# Reading a nanobody interface, swap by swap

The target is human CB1 cannabinoid receptor-interacting protein 1: MGDLPGLVRLSIALRIQPNDGPVFYKVDGQRFGQNRTIKLLTGSSYKVEVKIKPSTLQVENISIGGVLVPLELKSKEPDGDRVVYTGTYDTEGVTPTKSGERQPIQITMPFTDIGTFETVWQVKFYNYHKRDHCQWGSPFSVIEYECKPNETRSLMWVNKESFL

The starting binder, a 121-residue nanobody, is: AVQLQASGGGFVQPGGSLRLSCAASGFTFSAFFMGWFRQAPGKEREFVSSINFGGDKANYADSVKGRFTISRDNSKNTVYLQMNSLRAEDTATYYCAKMWSASPSTDNAYWGQGTQVTVSS

Predicted complex (target, then binder):
């Protein structure tokens, strides 16, 4: 019981509330093109949507930069063997990132039985007065991950990350 | 500037042990995964091990499982690799890396200076 899946597909979407707006990223000109800076607004509420394949997998929360986001089961998608969880990420009290700087934030999402998904996002937090700057860049709907549980069911390998 | 200084390499007989250390500076050490990669002459650099933010979870390449142990001390900004039961095929330059996740395919891993490990009879 509890056979390890050979592959876990995970997507994380953020939408700024109340208007359900997109989140933007910027490529910082680094030669390798892999450092995307996710642009987030302080003092704001983001709807978090997590989709997981296979649909038998369970999560209870995601931690975003040390902020615990409880996840509630929303639905199962009829066409993709995926389960959907939702929560709210609140950036109230987050200090804006200093001009010219970027900051790493830890993303941690424990799965029941098969280990923990852990990664780092590069982020810039903008105060409300700079909300137009927060929209300078490329919009994205979701970050997709291809993962594999390790043998000890402790820490997932992250094989691929894609912004869509 | 990010600095990663690996040390502790040396000459050892098969079956022996070595412990590598990597002193890190120039970034928030506890915010990142850390790892070890190695490169033998004439071969591509390959993943050895990685460890998460808190040091409580680790991944290992199949070739080193059960013989190597990665650890970190966030109070000293240092990551370690304990290498036991060394074999000739472990001979390589070992590199300490700052990593975004547990994956050897993370494109933004940053590499320090390597330390030479030589295992010969």

The site consists of target strands, including Q106, E118 to V120 and M156 to N159, and loops carrying F32 to Q34, N150, E151, S154 and L155. The binder meets it with its three binding loops, CDR1 to CDR3, and part of its framework. Numbering runs sequentially along each chain and follows no antibody scheme.

All structures here are computed, so read every effect on binding as a prediction rather than a measurement. Each design is built from and compared with the reference, the best design so far.

## 1. Position 33

Problem: Would F to H at position 33, in CDR1, disrupt binding?

Solution: Yes, predicted binding weakens, so the starting design remains the reference. Phenylalanine rests against target E118 and L155. Histidine trades that packing for a hydrogen bond to the E118 backbone, which suggests that a nonpolar ring is worth more here.

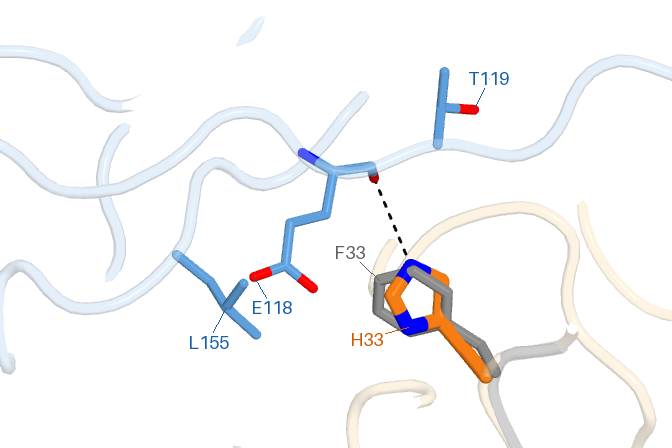
F to H at position 33, with the old side chain gray, the new one orange, and target E118, T119 and L155 blue. Dashes in these pictures mark polar contacts in a single prediction; the text counts only contacts that most of the models share.

## 2. Position 101

Problem: Is S to H at position 101, in CDR3, a gain, a loss or neutral for binding?

Solution: Probably a loss, as modelled, and the swap is dropped. Both residues touch target T119 and V158, but binder F47 loses target W157 and binder N52 stops packing against target E118. The larger ring may nudge the binder out of its fit.

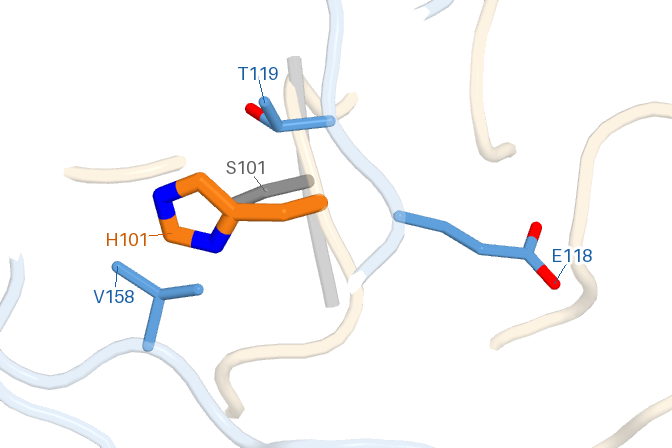
S to H at position 101, near target E118, T119 and V158.

## 3. Position 101

Problem: Is S to T at position 101 affinity-enhancing, affinity-reducing or affinity-neutral?

Solution: Probably affinity-reducing in the prediction, so serine stays. Threonine also meets target T119 and V158, but binder W100 loses its backbone hydrogen bond to T119. A branched side chain may constrain the neighbouring backbone.

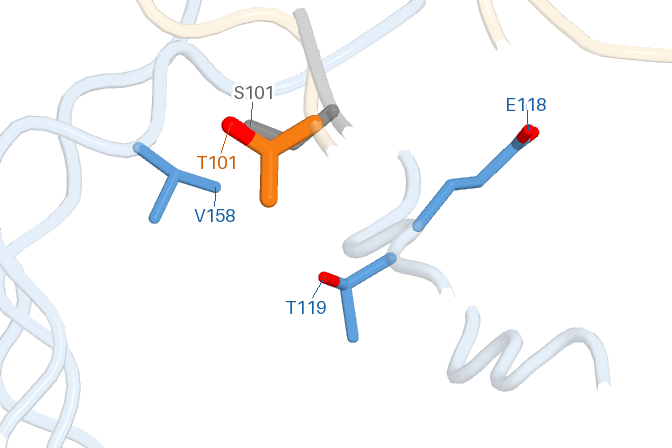
S to T at position 101, near target E118, T119 and V158.

## 4. Position 57

Problem: Would a design with K to R at position 57, in CDR2, outcompete the reference?

Solution: No, it is predicted to lose, and lysine stays. Arginine keeps the salt bridge to target E118 and adds a hydrogen bond to the target S154 backbone. However, binder N52 loses its hold on E118 and binder F53 leaves target T119, perhaps because the broader charged group crowds the loop.

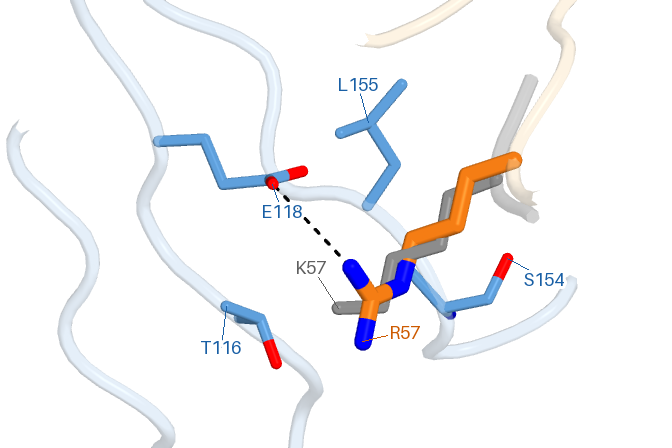
K to R at position 57, with target T116, E118, S154 and L155.

## 5. Position 32

Problem: Would F to Y at binder position 32, in CDR1, disrupt binding?

Solution: No, it enhances predicted binding, and this design becomes the reference. The ring still lies against target P104 and V120, while the added hydroxyl allows a hydrogen bond to target Q122. Binder A102 also gains a backbone bond with target V158. Adding a polar contact without sacrificing packing plausibly helps.

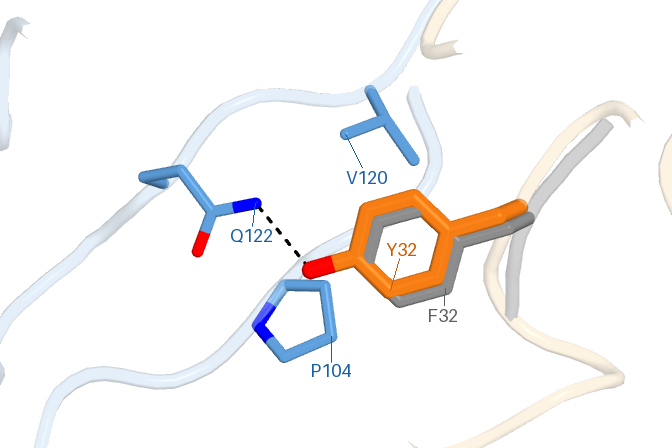
F to Y at position 32, beside target P104, V120 and Q122.

## 6. Position 102

Problem: How would you label A to W at position 102, in CDR3: gain, loss or neutral?

Solution: A large predicted loss, so alanine stays. Alanine touches target L155 and pairs its backbone with target V158. Tryptophan spreads over target L155, M156 and W157, but the pairing breaks and the binder shifts, losing CDR1 hydrogen bonds to target Q106 and Q122. There seems to be too little room.

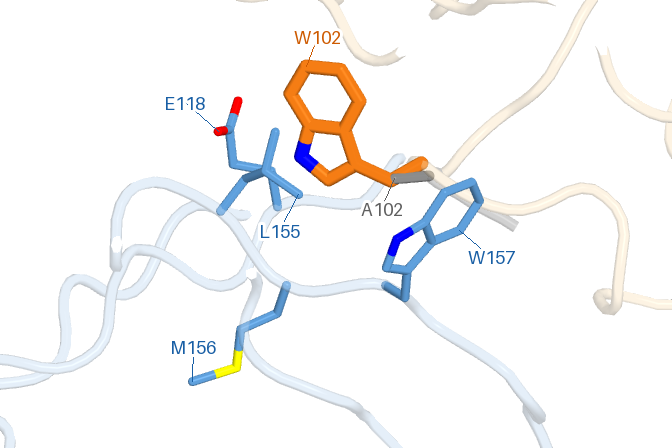
A to W at position 102, with target L155, M156 and W157.

## 7. Positions 100, 101, 105 and 108

Problem: Taken together, do W to A at position 100, S to N at 101, S to D at 105 and N to L at 108 enhance, reduce or preserve affinity?

Solution: Computed affinity is about the same, and these CDR3 swaps are set aside. Binder A100 covers less surface than tryptophan but retains the backbone bonds to target T119 and V120. Binder N101 adds a hydrogen bond to T119, while D105 has no lasting contact and L108 only grazes the target. Gains and losses may cancel.

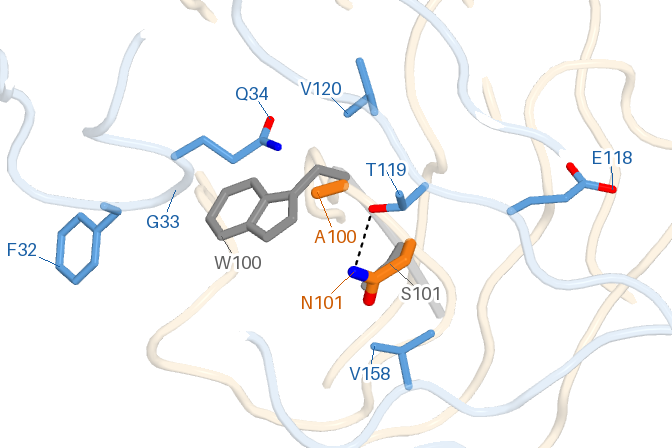
W to A at position 100 and S to N at 101, with target Q34, T119, V120 and V158.

## 8. Positions 53, 59, 100 and 104

Problem: Would a design with F to N at position 53, N to W at 59, W to T at 100 and P to T at 104 outcompete the reference?

Solution: No, it is expected to lose by a wide margin and is discarded. In CDR2, N53 exchanges broad packing for a hydrogen bond to target Q106, and W59 forfeits the bond to target N150. In CDR3, T100 keeps only backbone bonds, while T104 gains a bond to target N159. The whole binder moves, and no single swap can be blamed.

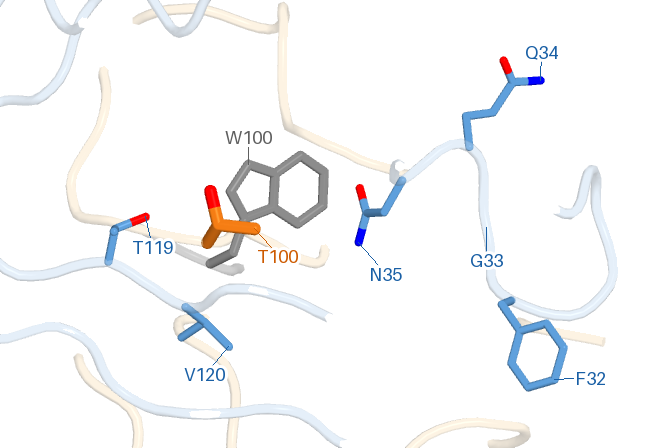
W to T at position 100, with target G33, Q34, T119 and V120.

## 9. Position 110

Problem: Would Y to F at position 110, in CDR3, disrupt binding?

Solution: No, modelled binding looks undisturbed, and the reference stands. Either ring leans on target F32, so the hydroxyl appears dispensable.

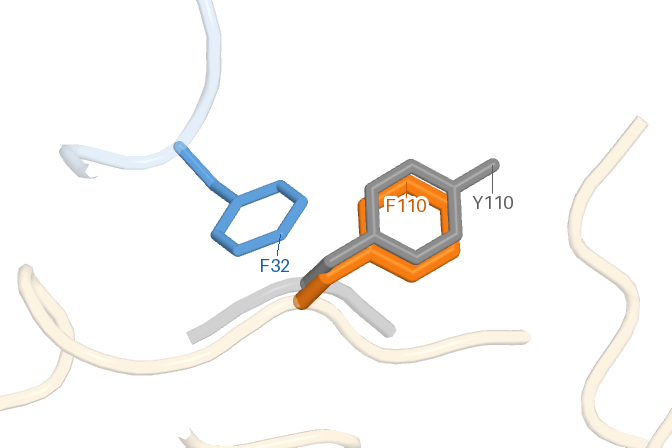
Y to F at position 110, next to target F32.

## 10. Position 53

Problem: Is F to T at position 53, in CDR2, a gain, a loss or neutral?

Solution: A slight predicted gain, making this the reference. Phenylalanine spans target Q106, T108 and E118 to V120. Threonine reaches only Q106 but hydrogen-bonds to it, and binder F33 now meets target V120. These additions may just outweigh the lost coverage.

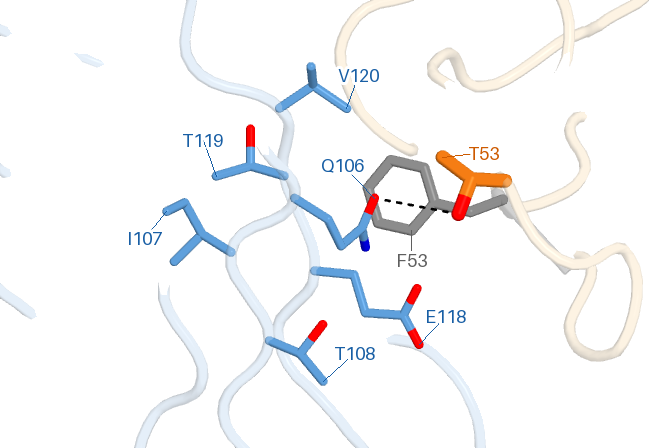
F to T at position 53, with target Q106, T108 and E118 to V120.

## 11. Positions 33, 52, 98 and 101

Problem: Is combining F to I at position 33, N to R at 52, K to Y at 98 and S to Q at 101 affinity-enhancing, affinity-reducing or affinity-neutral?

Solution: Strongly affinity-reducing by prediction, so none is kept. In the reference, binder F33 and N52 both engage target E118, binder S101 meets target T119 and V158, and binder K98 brushes target F32. With all three loops altered, the binder cannot be placed reliably, so contacts cannot identify the cause.

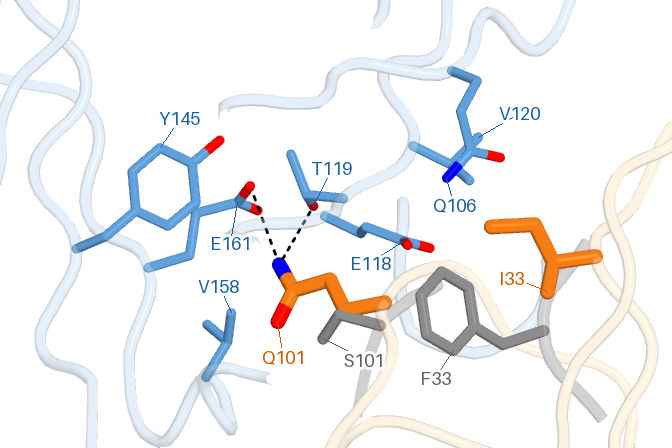
S to Q at position 101 and F to I at 33, with target E118, T119, V120 and V158.

## 12. Positions 53, 101, 106 and 108

Problem: Would a design with T to W at position 53, S to N at 101, T to P at 106 and N to L at 108 outcompete the reference?

Solution: Yes, it is predicted to, and it becomes the reference. Binder W53 lays its broad ring across target Q106 and E118 to V120, and binder S30 regains a backbone bond to Q106. The amide of binder N101 adds a hydrogen bond to target T119. Binder P106 and L108, in CDR3, make no persistent target contact. Credit belongs to the set as a whole.

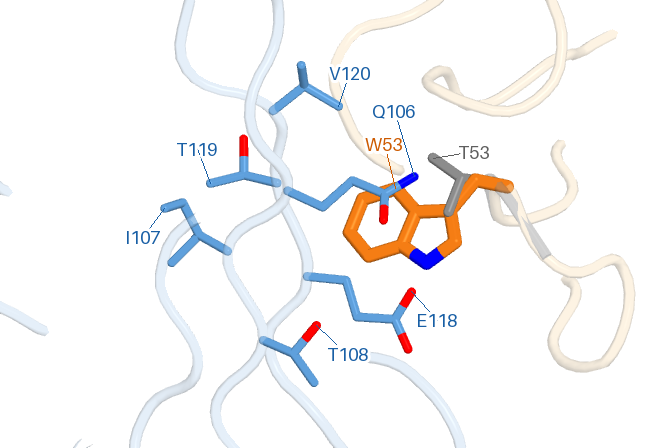
T to W at position 53, with target Q106 and E118 to V120.

## 13. Position 53

Problem: Would W to I at position 53 disrupt binding?

Solution: Yes, predicted binding slips slightly, and tryptophan stays. Isoleucine touches target Q106 but misses E118 to V120. Binder F33 picks up V120, which may partly make up for the shorter reach.

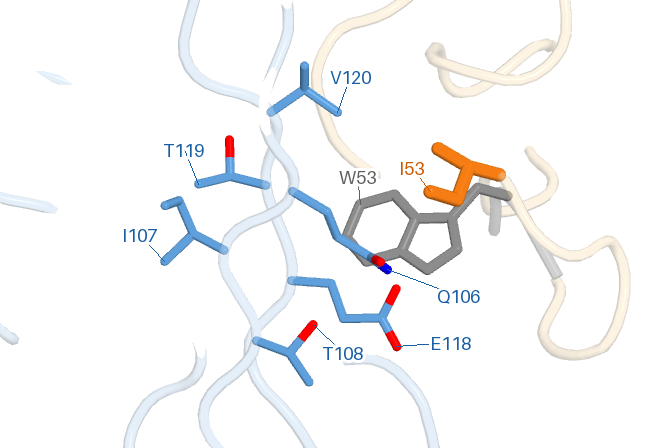
W to I at position 53, with target Q106 and E118 to V120.

## 14. Positions 31, 32, 33 and 59

Problem: Do A to Y at position 31, Y to V at 32, F to Y at 33 and N to Y at 59 add up to a gain, a loss or no change?

Solution: A large computed loss, so the reference holds. The CDR1 swaps alter residues lying against target P104, V120, E118 and L155, while the CDR2 swap removes the amide bonded to target N150. No dependable bound arrangement emerges, leaving the individual effects unknown.

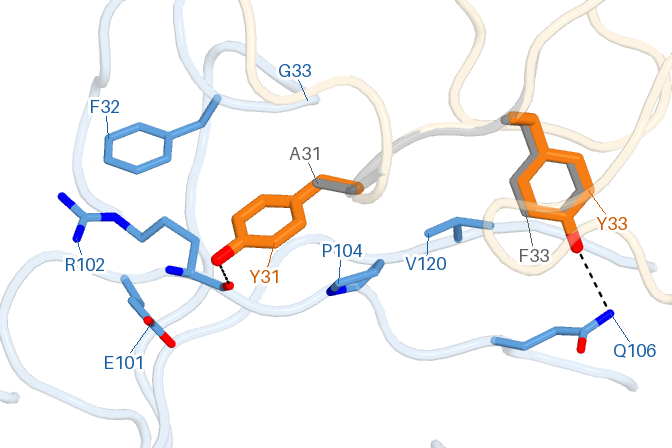
A to Y at position 31 and F to Y at 33, with the old binder overlaid on the new pose near target P104, Q106 and V120.

## 15. Position 57

Problem: On the present reference, is K to R at position 57 affinity-enhancing, affinity-reducing or affinity-neutral?

Solution: Affinity-neutral as modelled, and lysine stays. Arginine again pairs with target E118 and bonds to the target S154 backbone, and it now touches target T116. Unlike in design 4, binder N52 keeps its contacts, though binder S103 loses its bond to target V158. The effect of this swap seems to depend on the surrounding sequence.

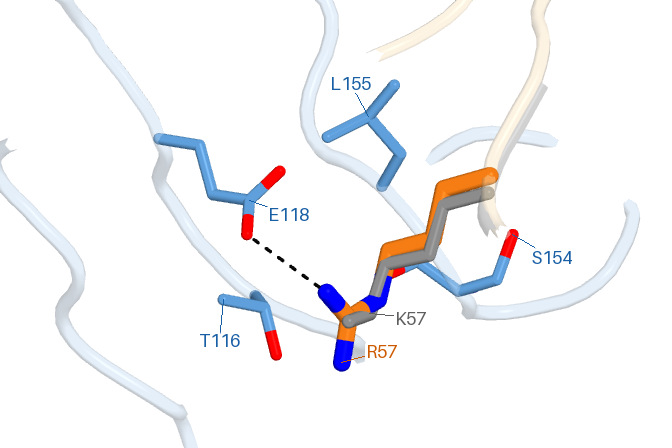
K to R at position 57, with target T116, E118, S154 and L155.

## 16. Position 53

Problem: Would a design with W to Q at position 53 outcompete the reference?

Solution: No, it is expected to lose and is dropped. Glutamine retains only the contact with target Q106, without the hydrogen bond that threonine makes there. A flexible polar chain apparently offers little in return for the lost packing. Binder framework R45 also comes near the like-charged target R31.

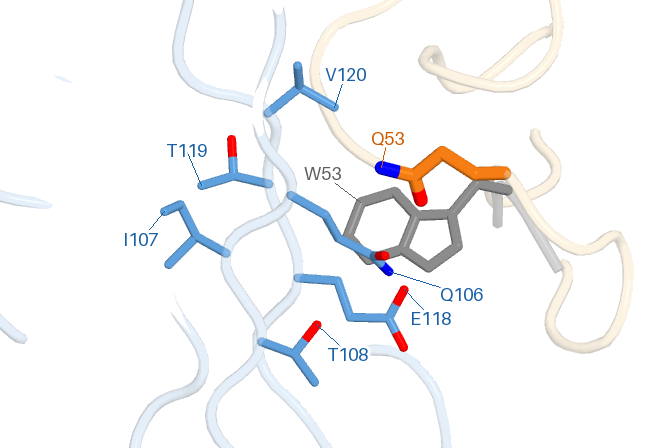
W to Q at position 53, with target Q106 and E118 to V120.

## 17. Position 53

Problem: Would W to L at position 53 disrupt binding?

Solution: No, predicted binding is about the same, and tryptophan stays. Leucine gives up target E118 and T119 but, unlike isoleucine and glutamine, reaches V120 as well as Q106. That hydrophobic contact may supply much of what the ring provides.

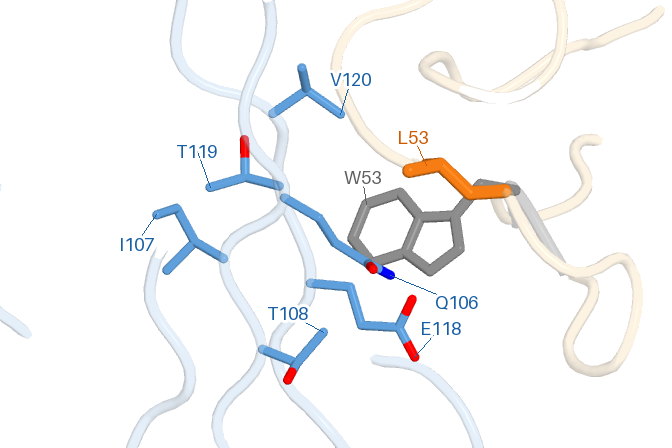
W to L at position 53, with target Q106 and E118 to V120.

## 18. Position 98

Problem: Is K to M at position 98, in CDR3, a gain, a loss or neutral?

Solution: Neutral by prediction, leaving the reference unchanged. Lysine skims target F32, whereas uncharged methionine settles against target G33, and binder Y32 gains a hydrogen bond to target Q34. Extra contact with this loop seems to add little.

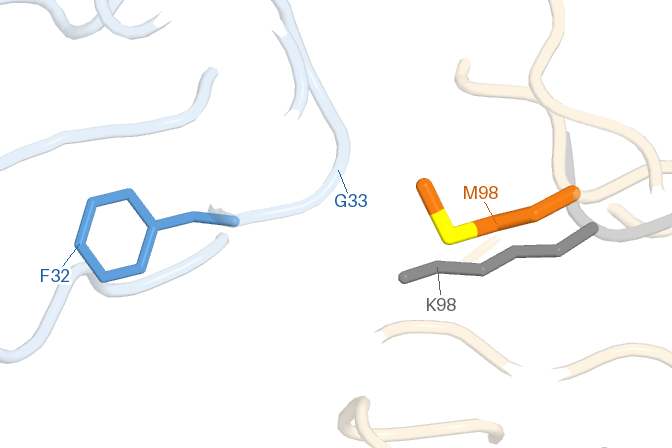
K to M at position 98, beside target F32 and G33.

## 19. Position 52

Problem: Is N to A at position 52, in CDR2, affinity-enhancing, affinity-reducing or affinity-neutral?

Solution: Affinity-neutral as computed, and asparagine stays. Alanine loses the hydrogen bond to target E118 and hardly reaches that residue. Either the bond matters little, or new ones from binder Y32 to target Q122 and binder W100 to target N35 compensate.

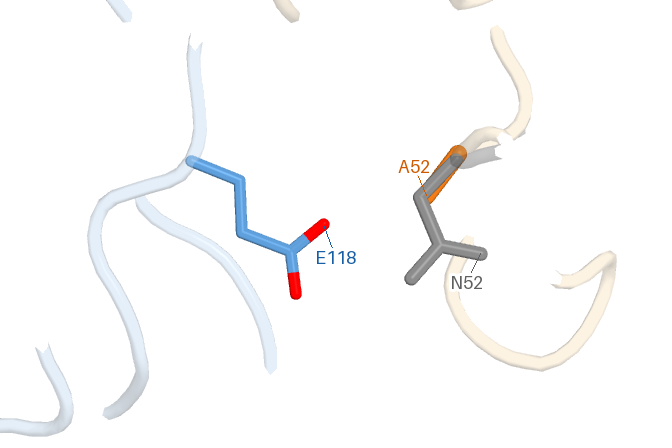
N to A at position 52, beside target E118.

## The resulting binder

Design 12 is the best overall: AVQLQASGGGFVQPGGSLRLSCAASGFTFSAYFMGWFRQAPGKEREFVSSINWGGDKANYADSVKGRFTISRDNSKNTVYLQMNSLRAEDTATYYCAKMWNASPSPDLAYWGQGTQVTVSS

It carries F to Y at position 32, F to W at 53, S to N at 101, T to P at 106 and N to L at 108. It is predicted to bind far better than the start, and its interface is modelled with confidence.

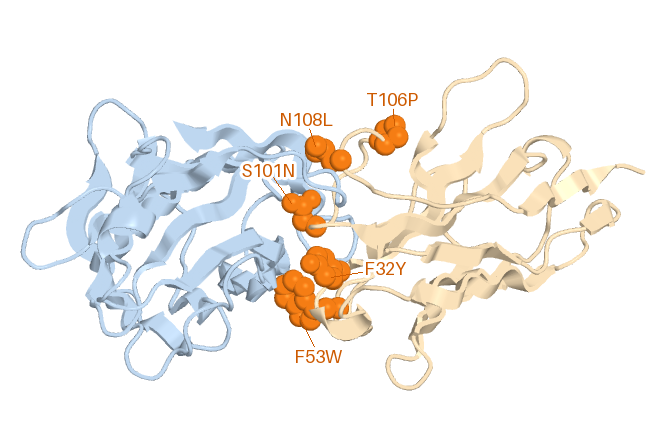
The whole final complex, with the target pale blue, the binder pale orange and side chains that differ from the start as orange spheres.

## What this target wants

The predictions favor aromatic CDR1 residues over target P104, V120, E118 and L155. Tyrosine is preferred at binder position 32, although its bond to target Q122 comes and goes, and phenylalanine fares better than histidine at 33.

In CDR2, they favor tryptophan or leucine at position 53, reaching from target Q106 to V120. Threonine, which hydrogen-bonds to Q106, is a smaller option, while isoleucine and glutamine do neither and fall behind tryptophan. Lysine at binder position 57 suffices to pair with target E118, and position 52 tolerates alanine.

In CDR3, they favor backbone bonds from binder position 100 to target T119 and V120, and a small residue at 102 beside target L155 and V158. Asparagine fits at binder position 101, though it is never tested alone.

The predictions argue against histidine or threonine at 101, tentatively, and against tryptophan at 102, strongly. They also urge caution about replacing several central contacts across different loops at once.